An isoleucine directly following a cysteine lies at the heart of this site on a 2Fe-2S ferredoxin-type domain-containing protein. The binder is a 94-residue miniprotein that faces the site with its first two helices.

Target sequence: MKINFILNKEAVSIDVDPMKRLLDVLREDFGLMGSKEGCGEGECGLCTVIYDNKPVTSCILNAIHADNKEILTAEGVAEEPLGKLLIECFDETNAVQCGICFPGFLVSSYHYLLTDGEPVLEKIKTALSGNICRCTGYKKIFESVLLACQRKKSGEA

Starting binder: SPREEFARLYKEVFDRLFELLPRIRFREAIRVMRLLQRVYRALDERDIERARRIRRELERIAEENPELREALRIAIRHVDAAIRIIREEEEARQ

A model of the two together, with the target as the first chain:
Amino acid sequence: MKINFILNKEAVSIDVDPMKRLLDVLREDFGLMGSKEGCGEGECGLCTVIYDNKPVTSCILNAIHADNKEILTAEGVAEEPLGKLLIECFDETNAVQCGICFPGFLVSSYHYLLTDGEPVLEKIKTALSGNICRCTGYKKIFESVLLACQRKKSGEA
Amino acid sequence: SPREEFARLYKEVFDRLFELLPRIRFREAIRVMRLLQRVYRALDERDIERARRIRRELERIAEENPELREALRIAIRHVDAAIRIIREEEEARQ
């Protein structure tokens, strides 16, 4: 089946089994390795992408779900000003140690900055509640997002 | 084709659940989509009984969650399409 969508701001088209997992399409057909396999069941957030302006886990979706949609992966987020700001904030707090969980947190945090952006810990915790980290601990991640929210408000992105 | 309709119904279920966000929690949408991924495995293995068990689970979820009823009606049609495909392909092999 021919699937047409916008991927990282570019129009793309592929002929693929509509039942191939979206995570596998991104990794195998487009070489976008930033979305990670974790639980495969939508519980860990390692495969999170922005799907029509909302964060979703790509491991529970299939190629057919991408048809006529807009998708922004961790790679695409990293090219955005707010994504670059977040990466700087994560680096400054040493929030990322292994890199497995980082792409999912980047995507979820980016969405929070775009849609709310208030430097309020409880809101940040809610926005990131779909993401699991085993490497660092959530405190540094939340501090990084708080810092990014503060910098966004001061005009730094 | 019946397999193209199967895929379209699958897409439509998520489109309807997605429209309900954030009125429903995303975990509720994940729960439904995980069941439908198991329907696809049941189709691949030609396991009608597993598909029927999933159909009954979808019915229970719809009874417990009125806000999901429209999406779950489409999900049930998706399961019934899987069962139809299994039956028709087995008959064609005879």

That isoleucine is the target's Ile60, with Met19, Tyr51, His65 and a loop carrying Glu41 and Glu43 around it. Every structure here is computed, and each change in binding is a model's judgment of the variant's interface, not a measurement. All swaps are in the binder.

## Position 34

With p.Arg34Phe, predicted binding is greatly reduced. Arg34, in helix 2, forms salt bridges with the target's Glu41 and Glu43, which a neutral ring cannot do. That may matter in this background, but the variant has no reliable pose to inspect. The starting design remains the running best.

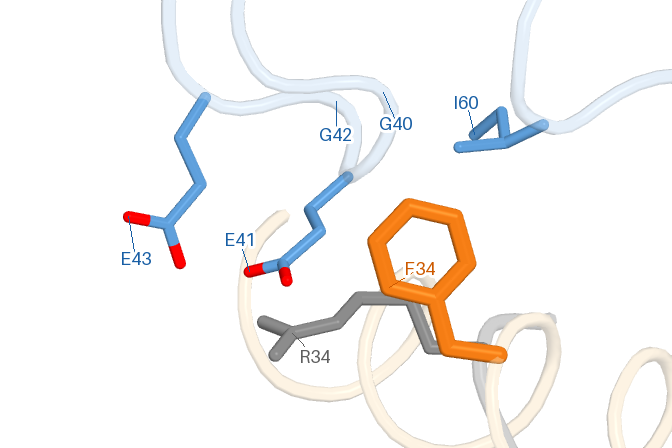
The p.Arg34Phe swap near target Glu41 and Glu43, with the old side chain gray, the new one orange and target residues blue. In every panel, a dashed line is a polar contact in that particular model; a bond that most other predictions lack is treated as absent in the text.

## Position 30

The swap p.Ile30Ala is predicted to be helpful. Ile30 rests against the target's Gly42 and Ile60, whereas alanine only grazes Ile60. Meanwhile, binder Phe26 reaches target Thr57 and Ile60, and binder Arg34 hydrogen-bonds to the target's Glu41 backbone. Less bulk probably lets helix 2 settle closer. This becomes the running best.

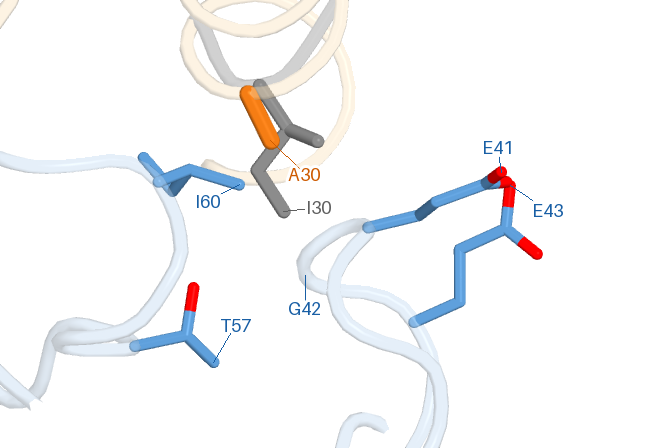
The p.Ile30Ala swap beside target Gly42 and Ile60.

## Positions 4, 26 and 34

Combining p.Glu4Ile, p.Phe26Tyr and p.Arg34Phe makes predicted binding much stronger. Ile4 brushes the target's Pro18, where glutamate had no steady partner. Tyr26 trades nonpolar packing for hydrogen bonds to the side chain and backbone of target Thr57. Phe34 gives up arginine's polar contacts but still lies against target Glu41.

The new hydroxyl is an attractive explanation, though no swap is isolated. Phe34 is evidently acceptable in this company, so the arginine is not essential. All three swaps carry forward.

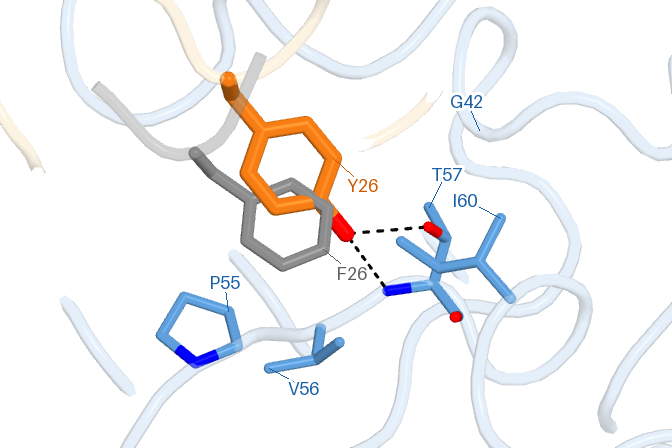
The p.Phe26Tyr swap with target Val56, Thr57 and Ile60.

## Position 7

The p.Ala7Met variant scores far below the running best. Ala7, in helix 1, nestles among the target's Pro18, Met19 and Ile64. Methionine loses Ile64, while binder Phe6 leaves target Met19 and binder Tyr10 leaves target Ile60. The longer side chain seems to prop the helix away, and alanine stays.

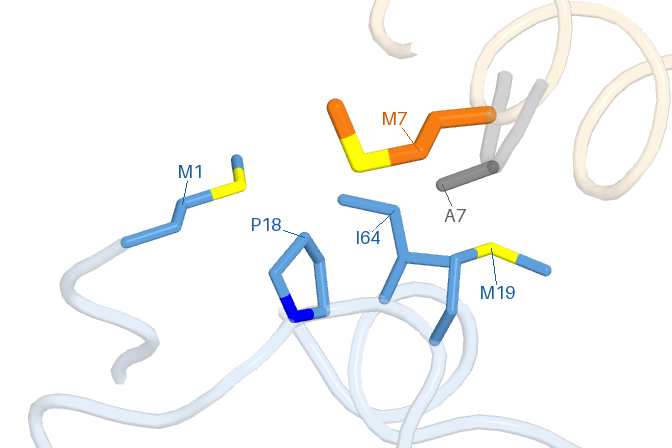
The p.Ala7Met swap among target Pro18, Met19 and Ile64.

## Position 14

Introducing p.Phe14Glu is predicted to be very harmful. Phe14, in helix 1, covers the target's Tyr51, Val56, Leu61 and His65. The model cannot place this variant with confidence, but burying a carboxylate on such a largely nonpolar patch would be costly. Phenylalanine is retained.

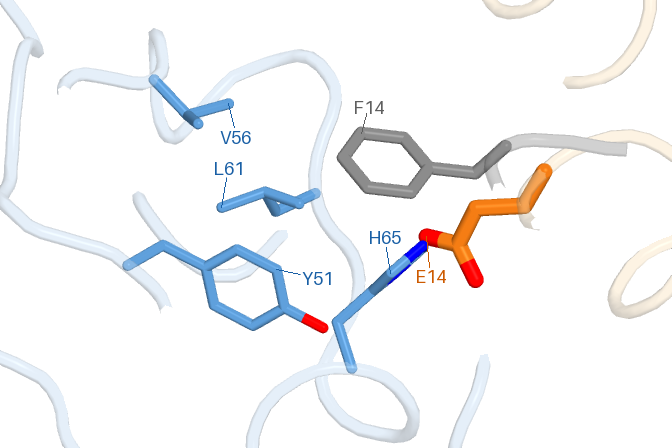
The p.Phe14Glu variant laid onto the earlier design's pose, with target Tyr51, Val56, Leu61 and His65.

## Position 8

After p.Arg8Tyr, predicted binding is essentially unchanged. Arg8 just skims the target's Ile64, while tyrosine packs against both Ile64 and Met1. These contacts are probably too peripheral to matter, and the swap is not kept.

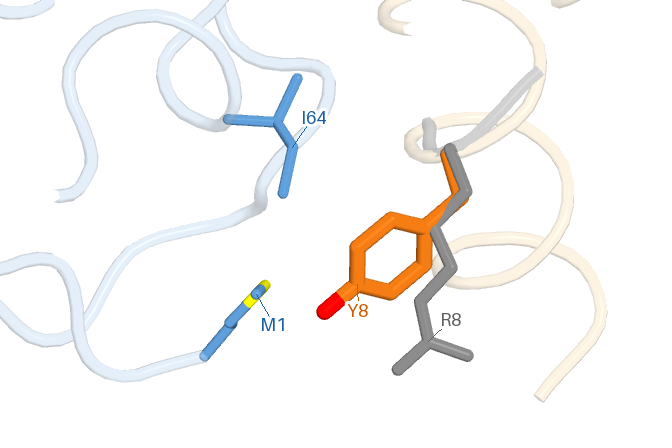
The p.Arg8Tyr swap near target Met1 and Ile64.

## Position 3

The p.Arg3Gln swap is predicted to be harmless, but no help. Near the start of helix 1, glutamine keeps arginine's contact with target Pro18 and loses its salt bridge to Asp17. Binder Tyr40 picks up a hydrogen bond to that aspartate, perhaps compensating. Arg3 stays.

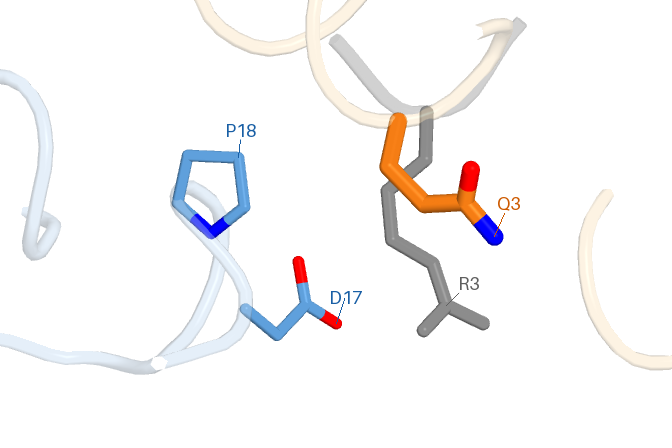
The p.Arg3Gln swap beside target Asp17 and Pro18.

## Positions 6, 8 and 34

Together, p.Phe6Tyr, p.Arg8Glu and p.Phe34Pro leave predicted binding much weaker. Tyr6 still meets the target's Met19, and Glu8 still skims its Ile64. Pro34 touches target Glu41 and Ile60, but binder Gln37 loses its hydrogen bond to the target's Cys59 backbone. Proline, lacking an amide hydrogen, could distort helix 2, although it is not tested alone. None is kept.

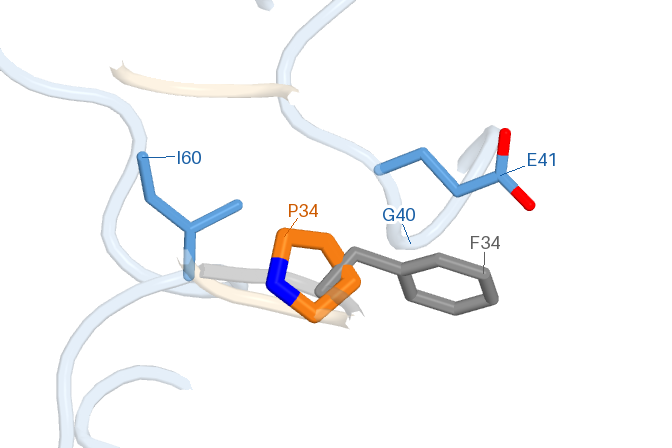
The p.Phe34Pro swap with target Gly40, Glu41 and Ile60.

## Positions 10, 14 and 34

A variant carrying p.Tyr10Met, p.Phe14Met and p.Phe34Arg scores far below the running best. Met10 keeps the target's Met19 and His65 but gives up Ile60 and Asn62. Met14 covers the same target patch as the ring, except for Val56, and Arg34 regains its hydrogen bond to the target's Glu41 backbone. This variant alone cannot show which swap is costly, and it is set aside.

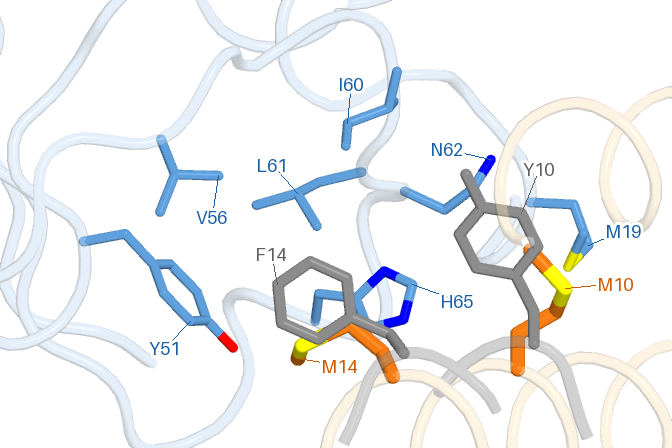
The p.Tyr10Met and p.Phe14Met swaps with target Met19, Tyr51, Val56, Ile60 and His65.

## Position 10

With p.Tyr10Met alone, predicted binding is improved. Tyrosine's hydrogen bond to the target's Ile60 backbone disappears, but Met10 packs against target Met19 and His65 and adds a backbone hydrogen bond to His65. Binder Phe18 shifts onto target Tyr51 and Asp52, suggesting that the flexible side chain lets helix 1 seat differently.

This is the new running best. The previous variant's drop therefore points to Met14, Arg34 or their combination.

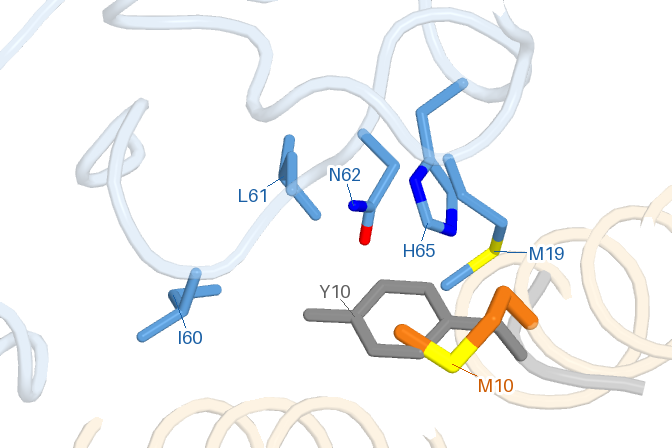
The p.Tyr10Met swap with target Met19, Ile60, Asn62 and His65.

## Position 21

Making p.Leu21Ile has little effect on predicted binding. Leu21, in the loop after helix 1, forms a backbone hydrogen bond with target Lys54, whereas isoleucine makes no lasting contact. That bond appears dispensable, and leucine remains.

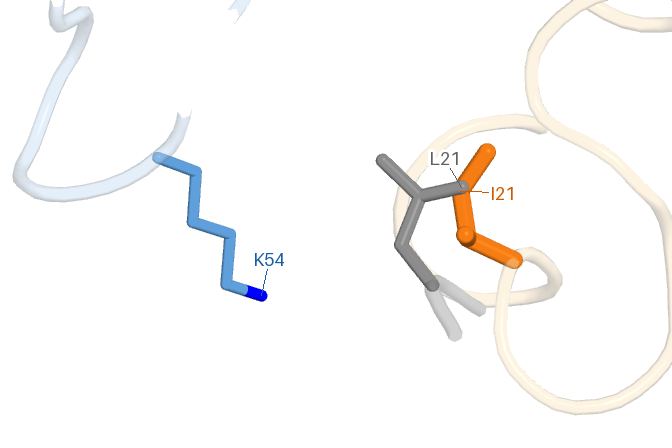
The p.Leu21Ile swap near target Lys54.

## Position 8 with Met10 present

In this background, p.Arg8Tyr scores about level with the running best. The ring again replaces a glancing touch on target Ile64 with packing against Met1 and Ile64, and binder Phe14 regains target Val56. More contact need not mean better predicted binding, and Arg8 stays.

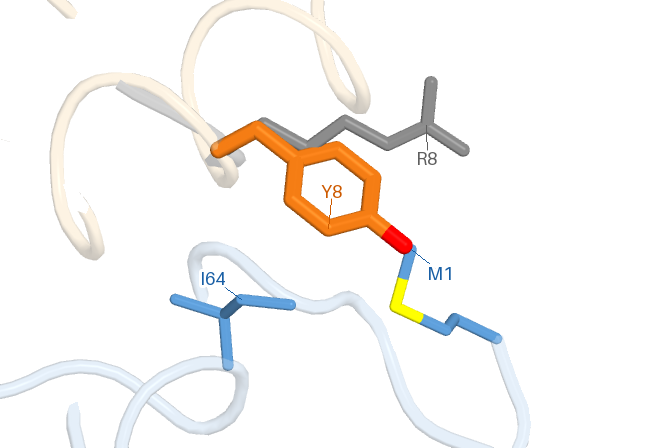
The p.Arg8Tyr swap with target Met1 and Ile64.

## Positions 15, 18 and 37

The set p.Asp15Glu, p.Phe18Gly and p.Gln37Met sharply reduces predicted binding. Glu15 loses a faint contact with target Lys69. Gly18 abandons the target's Tyr51, Asp52 and Lys54, and may loosen helix 1.

In helix 2, Gln37 hydrogen-bonds to target Asn62 and the backbone of Cys59, Ile60 and Leu61. Methionine packs against target Arg21, Ile60 and Leu61 but cannot replace those bonds. The blame cannot be divided, and all three swaps are dropped.

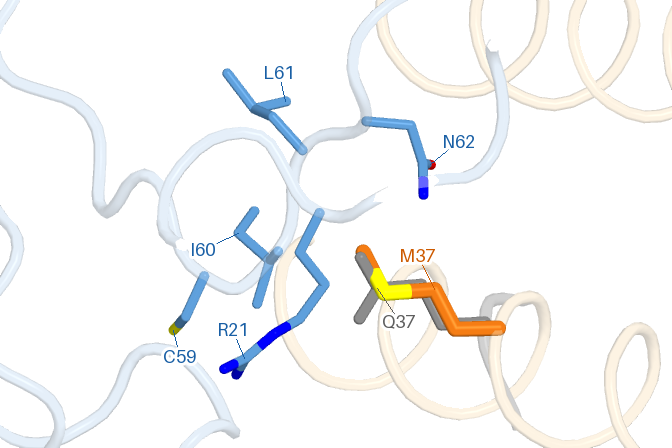
The p.Gln37Met swap with target Arg21, Cys59, Ile60, Leu61 and Asn62.

## Position 18

Predicted binding holds roughly steady with p.Phe18Met. Like glycine, methionine gives up the contacts with target Tyr51, Asp52 and Lys54, so their loss alone probably does not explain the preceding drop. Suspicion shifts toward glycine's flexibility or the missing Gln37 amide. Phe18 is retained.

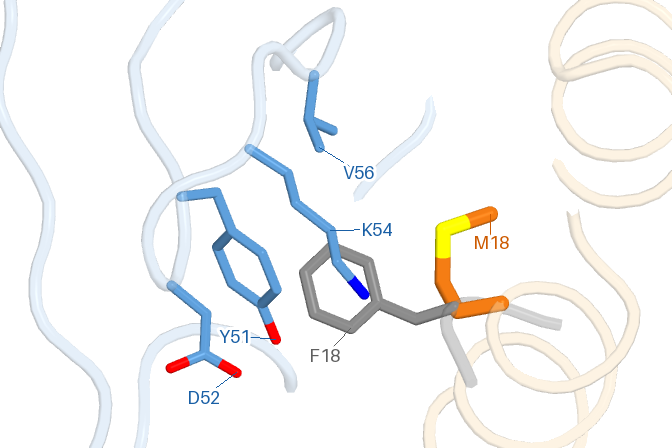
The p.Phe18Met swap near target Tyr51, Asp52 and Lys54.

## Position 4

The p.Ile4Lys swap is predicted to be neutral. Both side chains lie against the target's Met1, lysine presumably using its aliphatic stem while its charge stays in solvent. Ile4 remains.

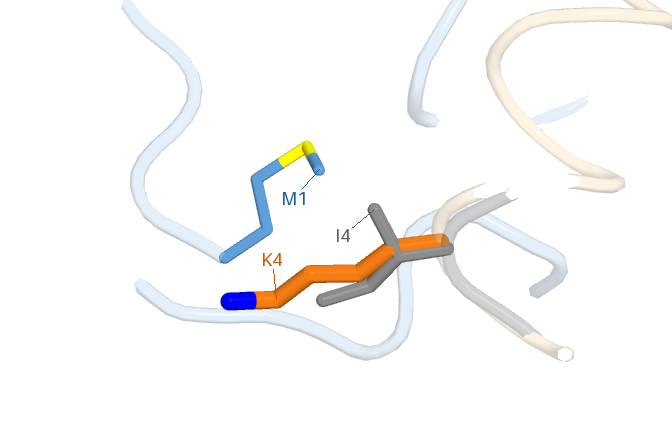
The p.Ile4Lys swap beside target Met1.

## What the target wants

The best design overall is the variant made with p.Tyr10Met alone, which also inherits p.Glu4Ile, p.Phe26Tyr, p.Ile30Ala and p.Arg34Phe. It scores far above the start, with a confidently predicted interface.

Final binder: SPRIEFARLMKEVFDRLFELLPRIRYREAARVMFLLQRVYRALDERDIERARRIRRELERIAEENPELREALRIAIRHVDAAIRIIREEEEARQ

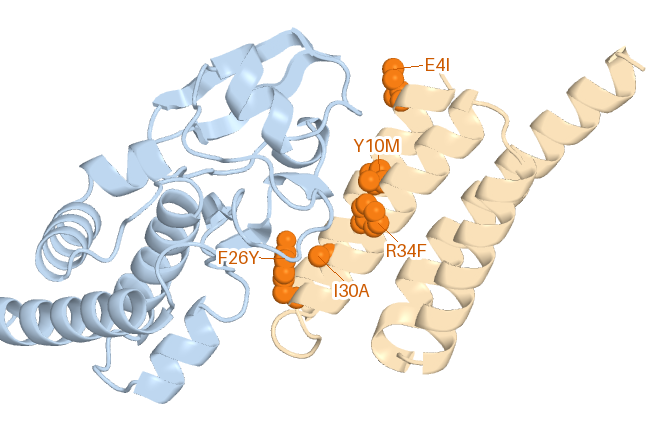
The final complex, with the target pale blue, the binder pale orange and side chains that differ from the start as orange spheres.

The predictions favor small side chains where the helices approach the target: binder Ala7 against Pro18, Met19 and Ile64, and binder Ala30 against Ile60. On helix 1, they favor flexible Met10 over the target's Met19 and His65, and aromatic Phe14 over its Tyr51, Leu61 and His65.

On helix 2, they support Tyr26 bonding to target Thr57, Gln37 bonding along the target's Cys59 to Asn62 stretch, and Phe34 against its Gly40 and Glu41. That evidence comes from combined swaps, and Phe34 depends on its background.

Binder positions 3, 4, 8, 18 and 21 tolerate the single swaps tried, without predicted gain. The predictions argue against bulk at 7 or 30, a negative charge at 14 and, less certainly, proline or glycine within the contacting helices.